Designing a minibinder against a Streptomyces C40 family peptidase

The target is a C40 family peptidase from an unclassified Streptomyces, possibly a single domain of it.

Target sequence: MPTAADEAVRRVGSPSATKAHKALVFARAQIGKPYVWGASGPGSYDCSGLTQAAWKAAGVALPRSTRDQSGAGTTVPLTEALPGDLVFFHDPCDPLGEVGHVGVYAGHGMMIHAPEPGAYVREDPVHHDGAPAVHHVVRPA

Starting binder sequence: QNLFEIMAMILDLREEVEDKEIFEKYEAKFDPLWDKIDDAQRSGKLKKDPKFQREMRRKLTSVYNNMAKAIEEAEKEKQ

Structure prediction before any mutation:
């Protein structure tokens, strides 16, 4: 049976897949660090500060704010999300148009994120009790 | 943690590799270790089990060293 070898030849030259995996490994290393509004590392993060730091570790500069990050790449459907992609959520106070939160997709319906004041960087299901609805997914590189 | 640093180093090698067989061989060794570390972190075991951490560091270091050697040998064969 042919292996994924023929597809892998095309993928070996794909820096975006490796960059996404580097961003995810960085995000996993931050689990347990506190949420602090306005923080972007190394000791604490807010939601977009974590995603910015993770992709910076992969060599990709993201804008600082959640809103600006929501347009900083290729939009993809949630059903096609790959590890390292950015998952954006509706702002509960403005469900019609604005993103209010972002996390790093970890595969299998899970994400790594800095959730809110009083919490810590952690891995959660993308769809969990009390979570805002997913707005869209962005692939930075 | 030292585990994630070694994982990042393996990913740096993966970015360098041009040889399809080397890529596939070492991805096959790396993926199960990645999954074990993810599972351990999700369950809280990673911080509680220093023997597991030492075992994972040893295995990841072996993957890194063997992959780096294979890439170097492939480069020599081009010359």
């Amino acid at each position: 049976m042919p292996t994924a070898a023929d597809e892998a030849v095309r993928r070996v030259g794909s820096p975006s897949a490796t960059k996404a995996h580097k961003a995810l490994v960085f995000a996993r290393a931050q689990i347990g660090k506190p949420y602090v509004w306005g923080a972007s590392g190394p000791g604490s993060y807010d939601c977009s500060g974590l995603t910015q730091a993770a992709w910076k570790a992969a060599g990709v500069a993201l804008p600082r704010s959640t809103r600006d990050q929501s347009g900083a790449g290729t939009t993809v459907p949630l059903t096609e999300a790959l590890p390292g992609d950015l998952v954006f959520f509706h702002d509960p106070c403005d469900p019609l148009g604005e993103v209010g939160h972002v996390g790093v997709y970890a595969g299998h319906g899970m994400m790594i994120h800095a959730p809110e004041p009083g919490a810590y960087v952690r891995e959660d299901p993308v769809h969990h009790d009390g979570a805002p609805a997913v707005h869209h997914v962005v692939r930075p590189a | 943690q030292n585990l994630f640093e070694i994982m990042a180093m393996i990913l740096d090698l993966r970015e360098e590799v041009e040889d399809k067989e080397i890529f596939e061989k070492y991805e096959a060794k790396f993926d199960p270790l990645w999954d074990k570390i993810d599972d351990a972190q999700r369950s809280g075991k990673l911080k509680k089990d220093p023997k597991f951490q030492r075992e994972m560091r040893r295995k990841l270091t072996s993957v890194y060293n063997n992959m780096a050697k294979a890439i170097e040998e492939a480069e020599k064969e081009k010359q």

Every structure and every effect on binding described here is a computational prediction, and none has been measured.

Would Arg42Tyr, in the binder's second helix, be considered an affinity-maturing mutation?

Result: No, predicted affinity erodes sharply. Arg42 forms a salt bridge with target Glu123, despite lying near the like-charged target Arg28. Tyrosine instead rests against target His108 and Met110, and the binder shifts. Binder Asp38 and Gln41 find new hydrogen bonds to target His108 and Glu123, respectively, but give up contacts with Arg28, apparently a poor trade.

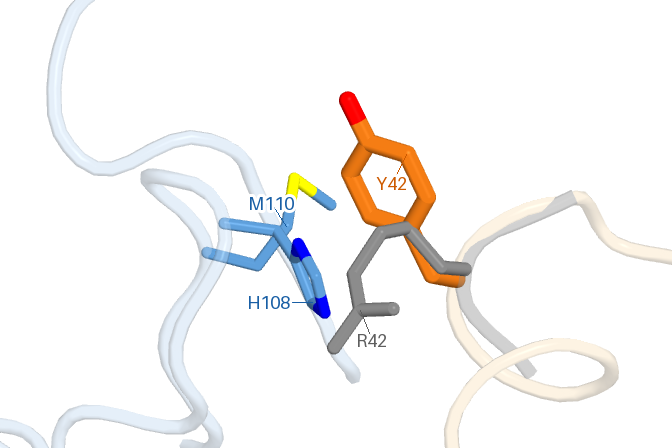
Arg42Tyr near target His108 and Met110, with the old binder laid onto the new pose, the old side chain gray, the new one orange and target residues blue. These views use one predicted model apiece and draw its polar contacts as dashes; the discussion ignores those that don't recur across predictions.

How would you characterise the impact of Arg14His, in the binder's first helix, on the bound state?

Result: The modelled bound state is greatly destabilised. Arg14 hydrogen-bonds to target His21, and with histidine the binder has no reliable placement. The shorter side chain may miss that bond, though this need not be the cause of the decline.

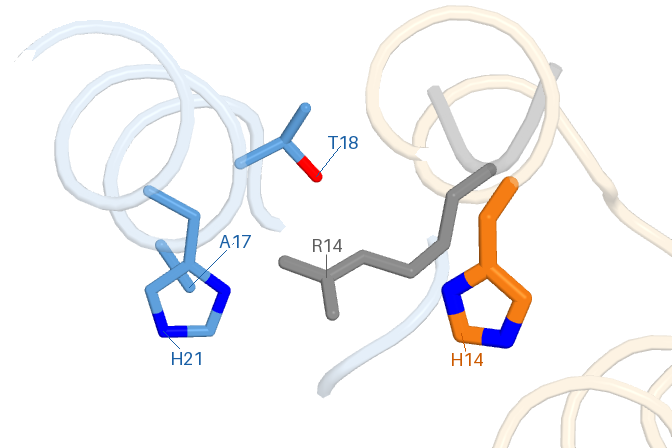
Arg14His laid onto the earlier pose, beside target Ala17, Thr18 and His21.

Does Glu15Gln, in the binder's first helix, compromise binding relative to the running best?

Result: Yes, it severely compromises predicted binding. Glu15 lies against target Thr18 and forms salt bridges with target Lys19 and Lys22. Glutamine keeps the length but drops the charge, and the complex becomes uncertain, suggesting that the attraction to these lysines matters.

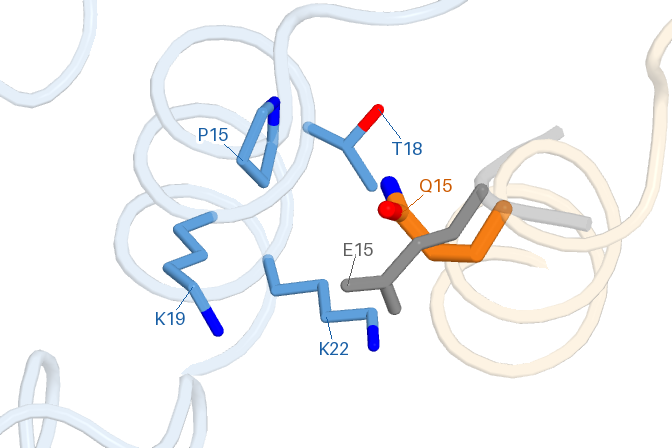
Glu15Gln laid onto the earlier pose, facing target Thr18, Lys19 and Lys22.

If you tried Phe4Arg near the start of the binder's first helix, what outcome would you anticipate?

Result: A steep decline in predicted binding. Phe4 covers Val25, Arg28 and Ala29 on a target helix. Arginine would bring positive charge to a largely nonpolar patch beside another arginine, which may be why no dependable binding arrangement emerges.

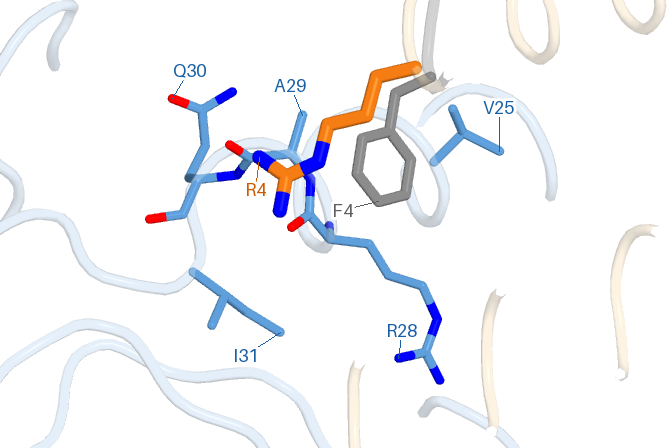
Phe4Arg laid onto the earlier pose, near target Val25, Arg28 and Ala29.

Does Phe4Thr, at the same position, make the binder bind the target better?

Result: No, it is predicted to bind much worse, and its position on the target is unresolved. Threonine adds no charge, but it is probably too small and polar to replace the ring over target Val25 and Ala29.

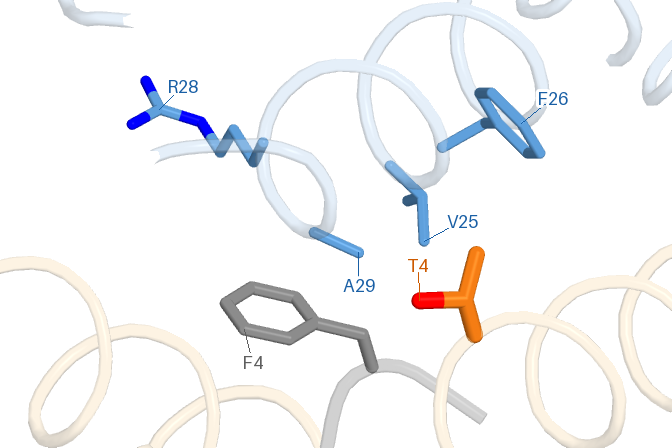
Phe4Thr with target Val25, Phe26, Arg28 and Ala29.

Would Gln41Met, in the binder's second helix, count as an affinity-maturing mutation?

Result: No, computed affinity falls heavily. Gln41 hydrogen-bonds to both the backbone and side chain of target Arg28 and touches Ile31 in a target loop. Methionine is similar in size but lacks the amide for those bonds, a likely reason the candidate finds no convincing fit.

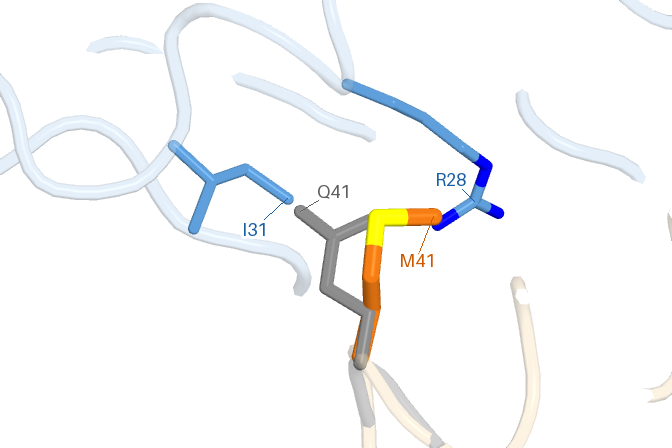
Gln41Met laid onto the earlier pose, beside target Arg28 and Ile31.

What does Trp34Val, in the binder's second helix, do to the bound state?

Result: The predicted bound state is strongly destabilised, leaving the binder's placement in doubt. The broad ring of Trp34 lies against target His21 and Val25. Valine is also hydrophobic, but presumably far too short to fill that space.

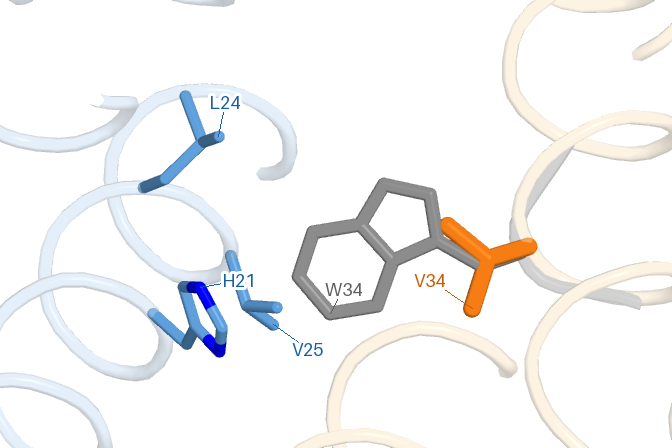
Trp34Val laid onto the earlier pose, near target His21, Leu24 and Val25.

Does Phe4Gln compromise binding compared with the running best?

Result: Yes, predicted binding suffers badly, and no trustworthy complex forms. Glutamine reaches further than threonine and is uncharged, yet its polar amide seems a poor substitute for phenylalanine against target Val25, Arg28 and Ala29.

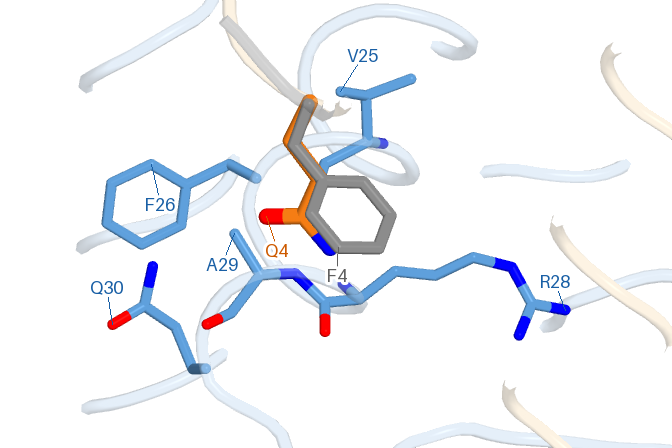
Phe4Gln laid onto the earlier pose, near target Val25, Arg28 and Ala29.

What would you anticipate for binding if you tried Glu15Asp?

Result: A large predicted decline, with no well-defined docking. Aspartate keeps the negative charge but is one carbon shorter. Taken with Glu15Gln, this suggests that pairing with target Lys19 and Lys22 takes both charge and reach.

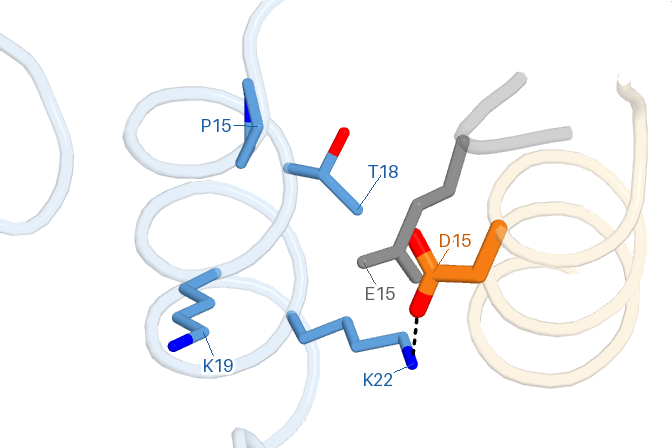
Glu15Asp with target Thr18, Lys19 and Lys22.

Does Lys20Arg, in the binder's second helix, make it bind better?

Result: No, predicted binding stays about the same. Neither side chain keeps a lasting contact with the target, and the charge is preserved, so the interface probably changes little. The starting design remains the running best.

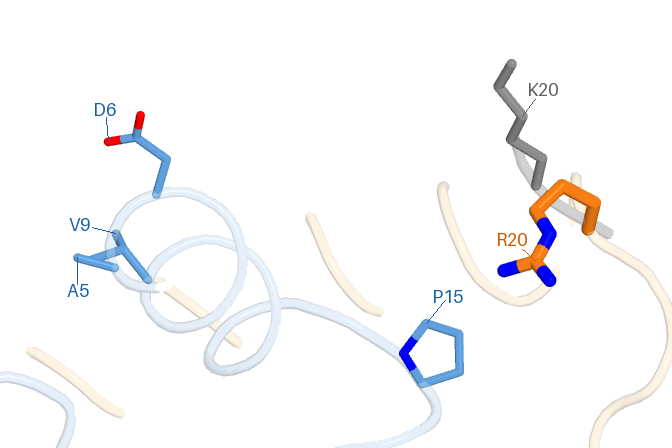
Lys20Arg with target Ala5, Asp6, Val9 and Pro15.

Would Ala8Met, in the binder's first helix, be considered affinity-maturing?

Result: Yes, it is predicted to mature affinity. Ala8 only grazes target Val25, whereas methionine settles against target Lys22, Val25 and Phe26. Its flexible, nonpolar chain plausibly buries surface that alanine leaves open, extending the patch beside binder Phe4. This candidate becomes the running best, and Met8 is carried forward.

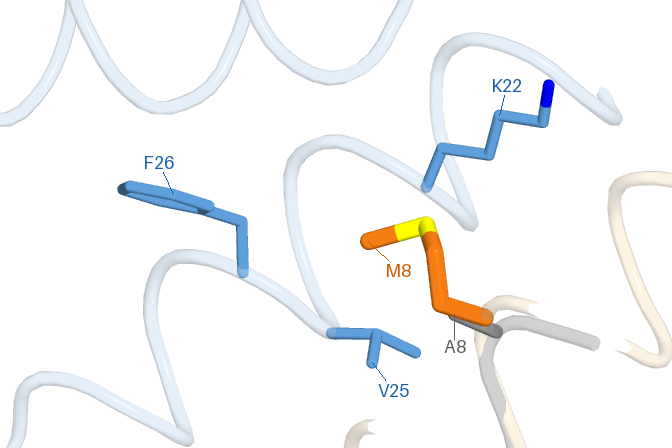
Ala8Met against target Lys22, Val25 and Phe26.

How would you characterise the effect of Asp35Glu, in the binder's second helix, on the bound state?

Result: The modelled bound state is essentially unaltered. Aspartate does not engage the target consistently, and neither does the longer glutamate. Asp35 stays.

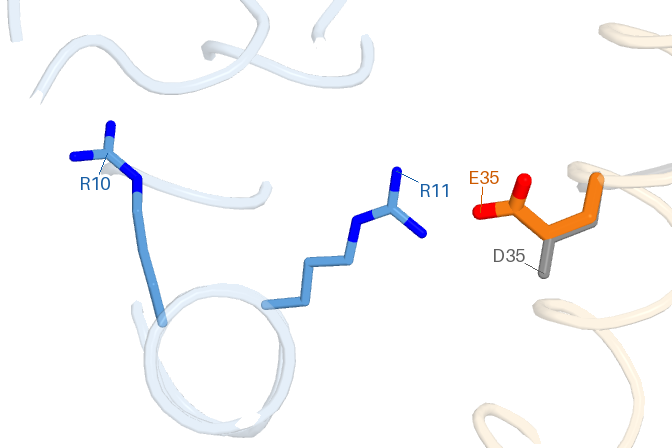
Asp35Glu with target Arg10 and Arg11.

Does Arg14Phe compromise binding relative to the running best?

Result: No, it roughly matches it in predicted binding. The hydrogen bond to target His21 disappears, and phenylalanine just brushes target Thr18. Elsewhere, binder Gln41 gains packing against target Arg28, while binder Asp38 loses it and binder Leu11 loses touch with target Val25. The hydrogen bond thus looks dispensable, at least with Met8 present, and the contacts do not explain why histidine fares so much worse. Arg14 is retained.

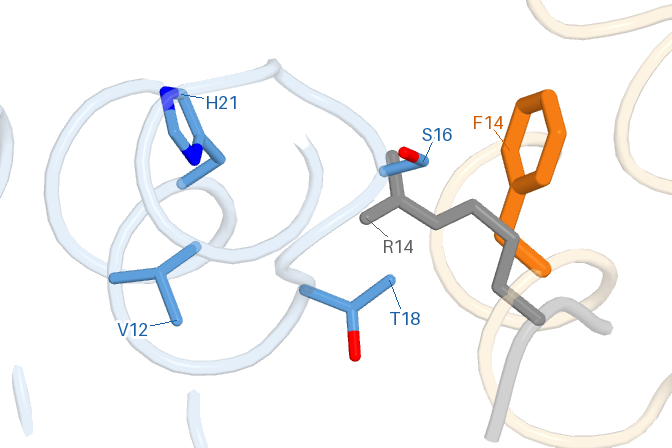
Arg14Phe near target Thr18 and His21.

If you tried Trp34Leu, what outcome for binding would you expect?

Result: A decline in predicted binding. In the running best, Trp34 spans target His21, Leu24 and Val25, while leucine reaches only His21. The drop is milder than with valine, which fits a need for broad nonpolar coverage, although this candidate also has Met8. Trp34 stays.

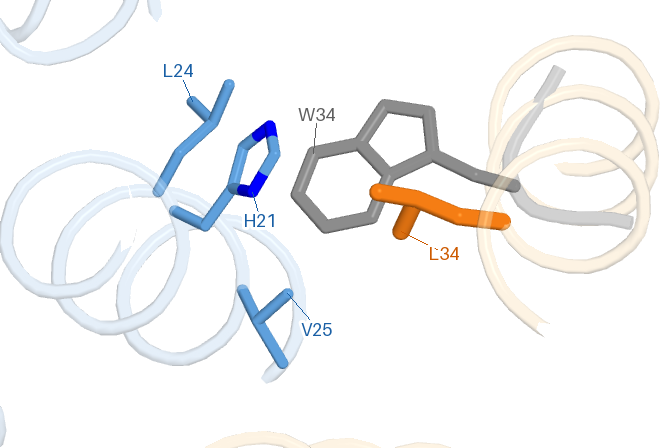
Trp34Leu facing target His21, Leu24 and Val25.

Does Asp31Met, in the binder's second helix, make it bind the target better?

Result: Yes, predicted binding goes up. Aspartate makes only glancing contact with target Arg11, and methionine equally faint contact with target His21, so the contacts leave the gain unexplained. Methionine's greater tendency to form helices could contribute. Met31 joins Met8 in the running best.

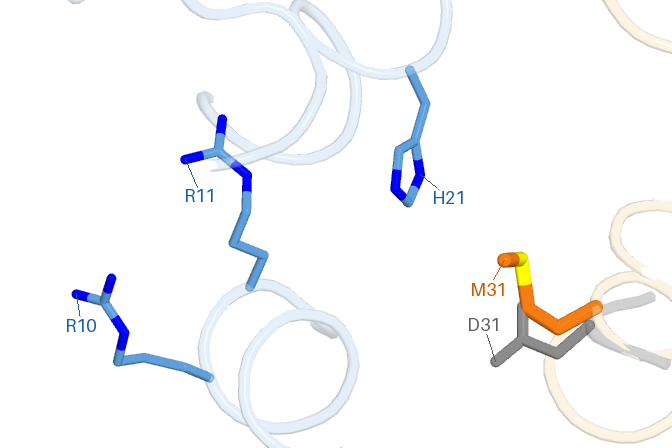
Asp31Met with target Arg10, Arg11 and His21.

Would Asp38Val, in the binder's second helix, qualify as affinity-maturing?

Result: Yes, computed affinity improves. Asp38 lies against target Arg28 and forms a salt bridge with it. Valine keeps the packing without the bridge, and binder Arg42 gains close contact with target Glu123. An exposed salt bridge competes with water, so covering the nonpolar part of the arginine may be worth more here. Val38 is carried forward with Met8 and Met31.

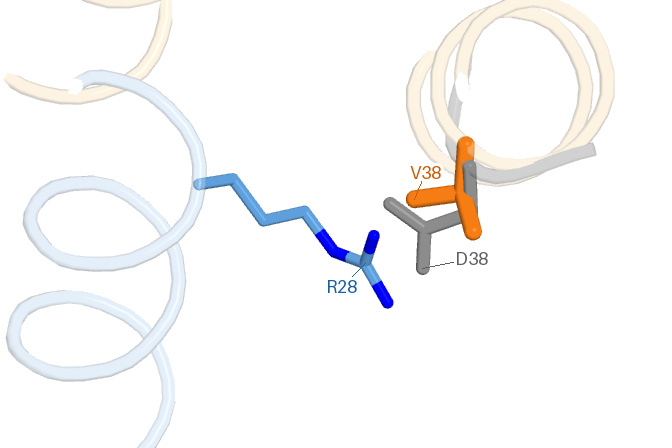
Asp38Val beside target Arg28.

With Met8, Met31 and Val38 in place, what impact does Gln41Met have on the bound state?

Result: The predicted bound state is greatly destabilised, and the binder again lacks a credible placement. Methionine cannot reproduce the hydrogen bonds from Gln41 to target Arg28. The same outcome on different backgrounds strengthens the inference that these bonds anchor the second helix.

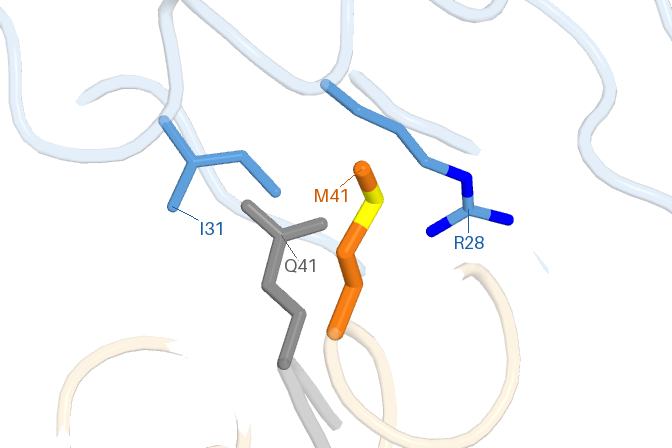
Gln41Met with target Arg28 and Ile31.

Does Glu27Lys, in the binder's second helix, compromise binding relative to the running best?

Result: Yes, predicted binding is severely compromised, and the docking becomes uncertain. Glu27 scarcely meets target Val12, so direct contact does not account for the loss. Reversing its charge might repel this lysine- and arginine-rich face of the target, or disturb the binder itself.

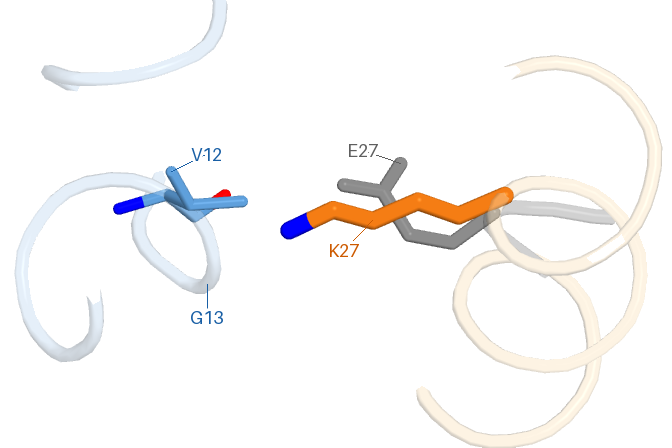
Glu27Lys laid onto the earlier pose, near target Val12 and Gly13.

What outcome would you anticipate from Phe4Asn?

Result: A steep predicted decline. Asparagine hydrogen-bonds to the backbone of target Val25 and still touches target Ala29, but loses the ring's packing against Val25 and Arg28. Binder Gln41 gains contact with target Arg28, while binder Arg14 and Trp34 lose packing against target His21, and Trp34 also leaves target Leu24. As with the other polar replacements, the loss of nonpolar coverage seems to outweigh anything gained.

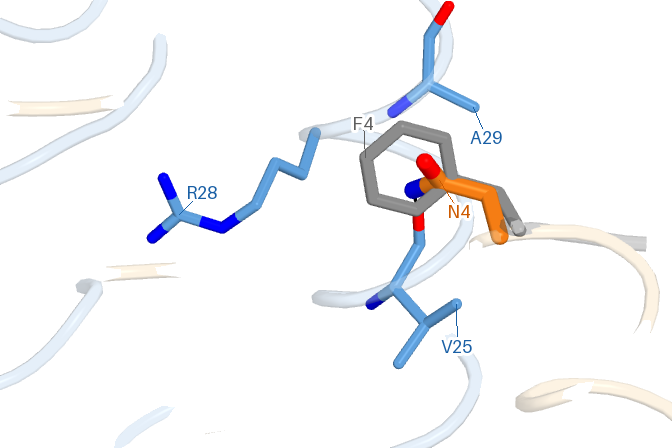
Phe4Asn with target Val25, Arg28 and Ala29.

The best design overall carries Ala8Met, Asp31Met and Asp38Val. It is predicted to bind far better than the starting design, with a confidently modelled interface.

Final binder sequence: QNLFEIMMMILDLREEVEDKEIFEKYEAKFMPLWDKIVDAQRSGKLKKDPKFQREMRRKLTSVYNNMAKAIEEAEKEKQ

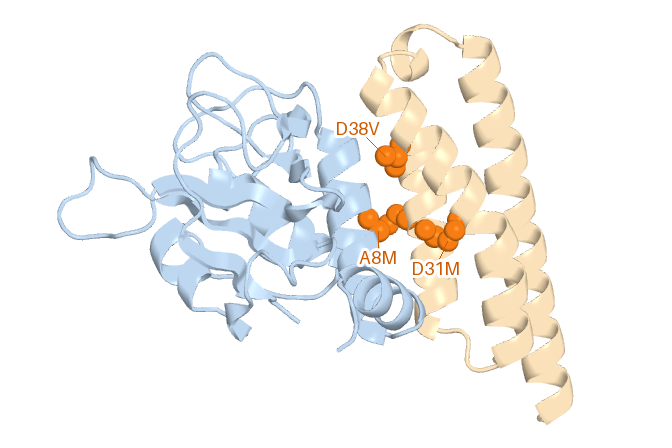
The final complex, with the target pale blue, the binder pale orange and side chains that differ from the start shown as orange spheres.

The predictions favor a binder that covers the target helix from Thr18 to Ala29, with large nonpolar side chains around its Val25. Binder Phe4, Met7, Met8, Leu11 and Trp34 provide that cover. Position 4 favors phenylalanine over every polar replacement tried, position 8 a longer nonpolar chain than alanine, and position 34 the full breadth of tryptophan.

Around this centre, the predictions favor well-placed polar partners. Binder Glu15 needs both its charge and its length for target Lys19 and Lys22, and binder Asp12 also pairs with Lys22. Target Arg28 is best met by an amide at binder position 41 and by valine rather than aspartate at 38, while binder Arg42 pairs with target Glu123. Methionine is preferred to aspartate at binder position 31 for unclear reasons, and conservative swaps at 20 and 35 make little difference.

The binder changes to avoid, on these predictions, are polar residues at 4, smaller side chains at 34, a neutral or shortened residue at 15, methionine at 41, tyrosine at 42, lysine at 27 and histidine at 14, although phenylalanine is tolerated there.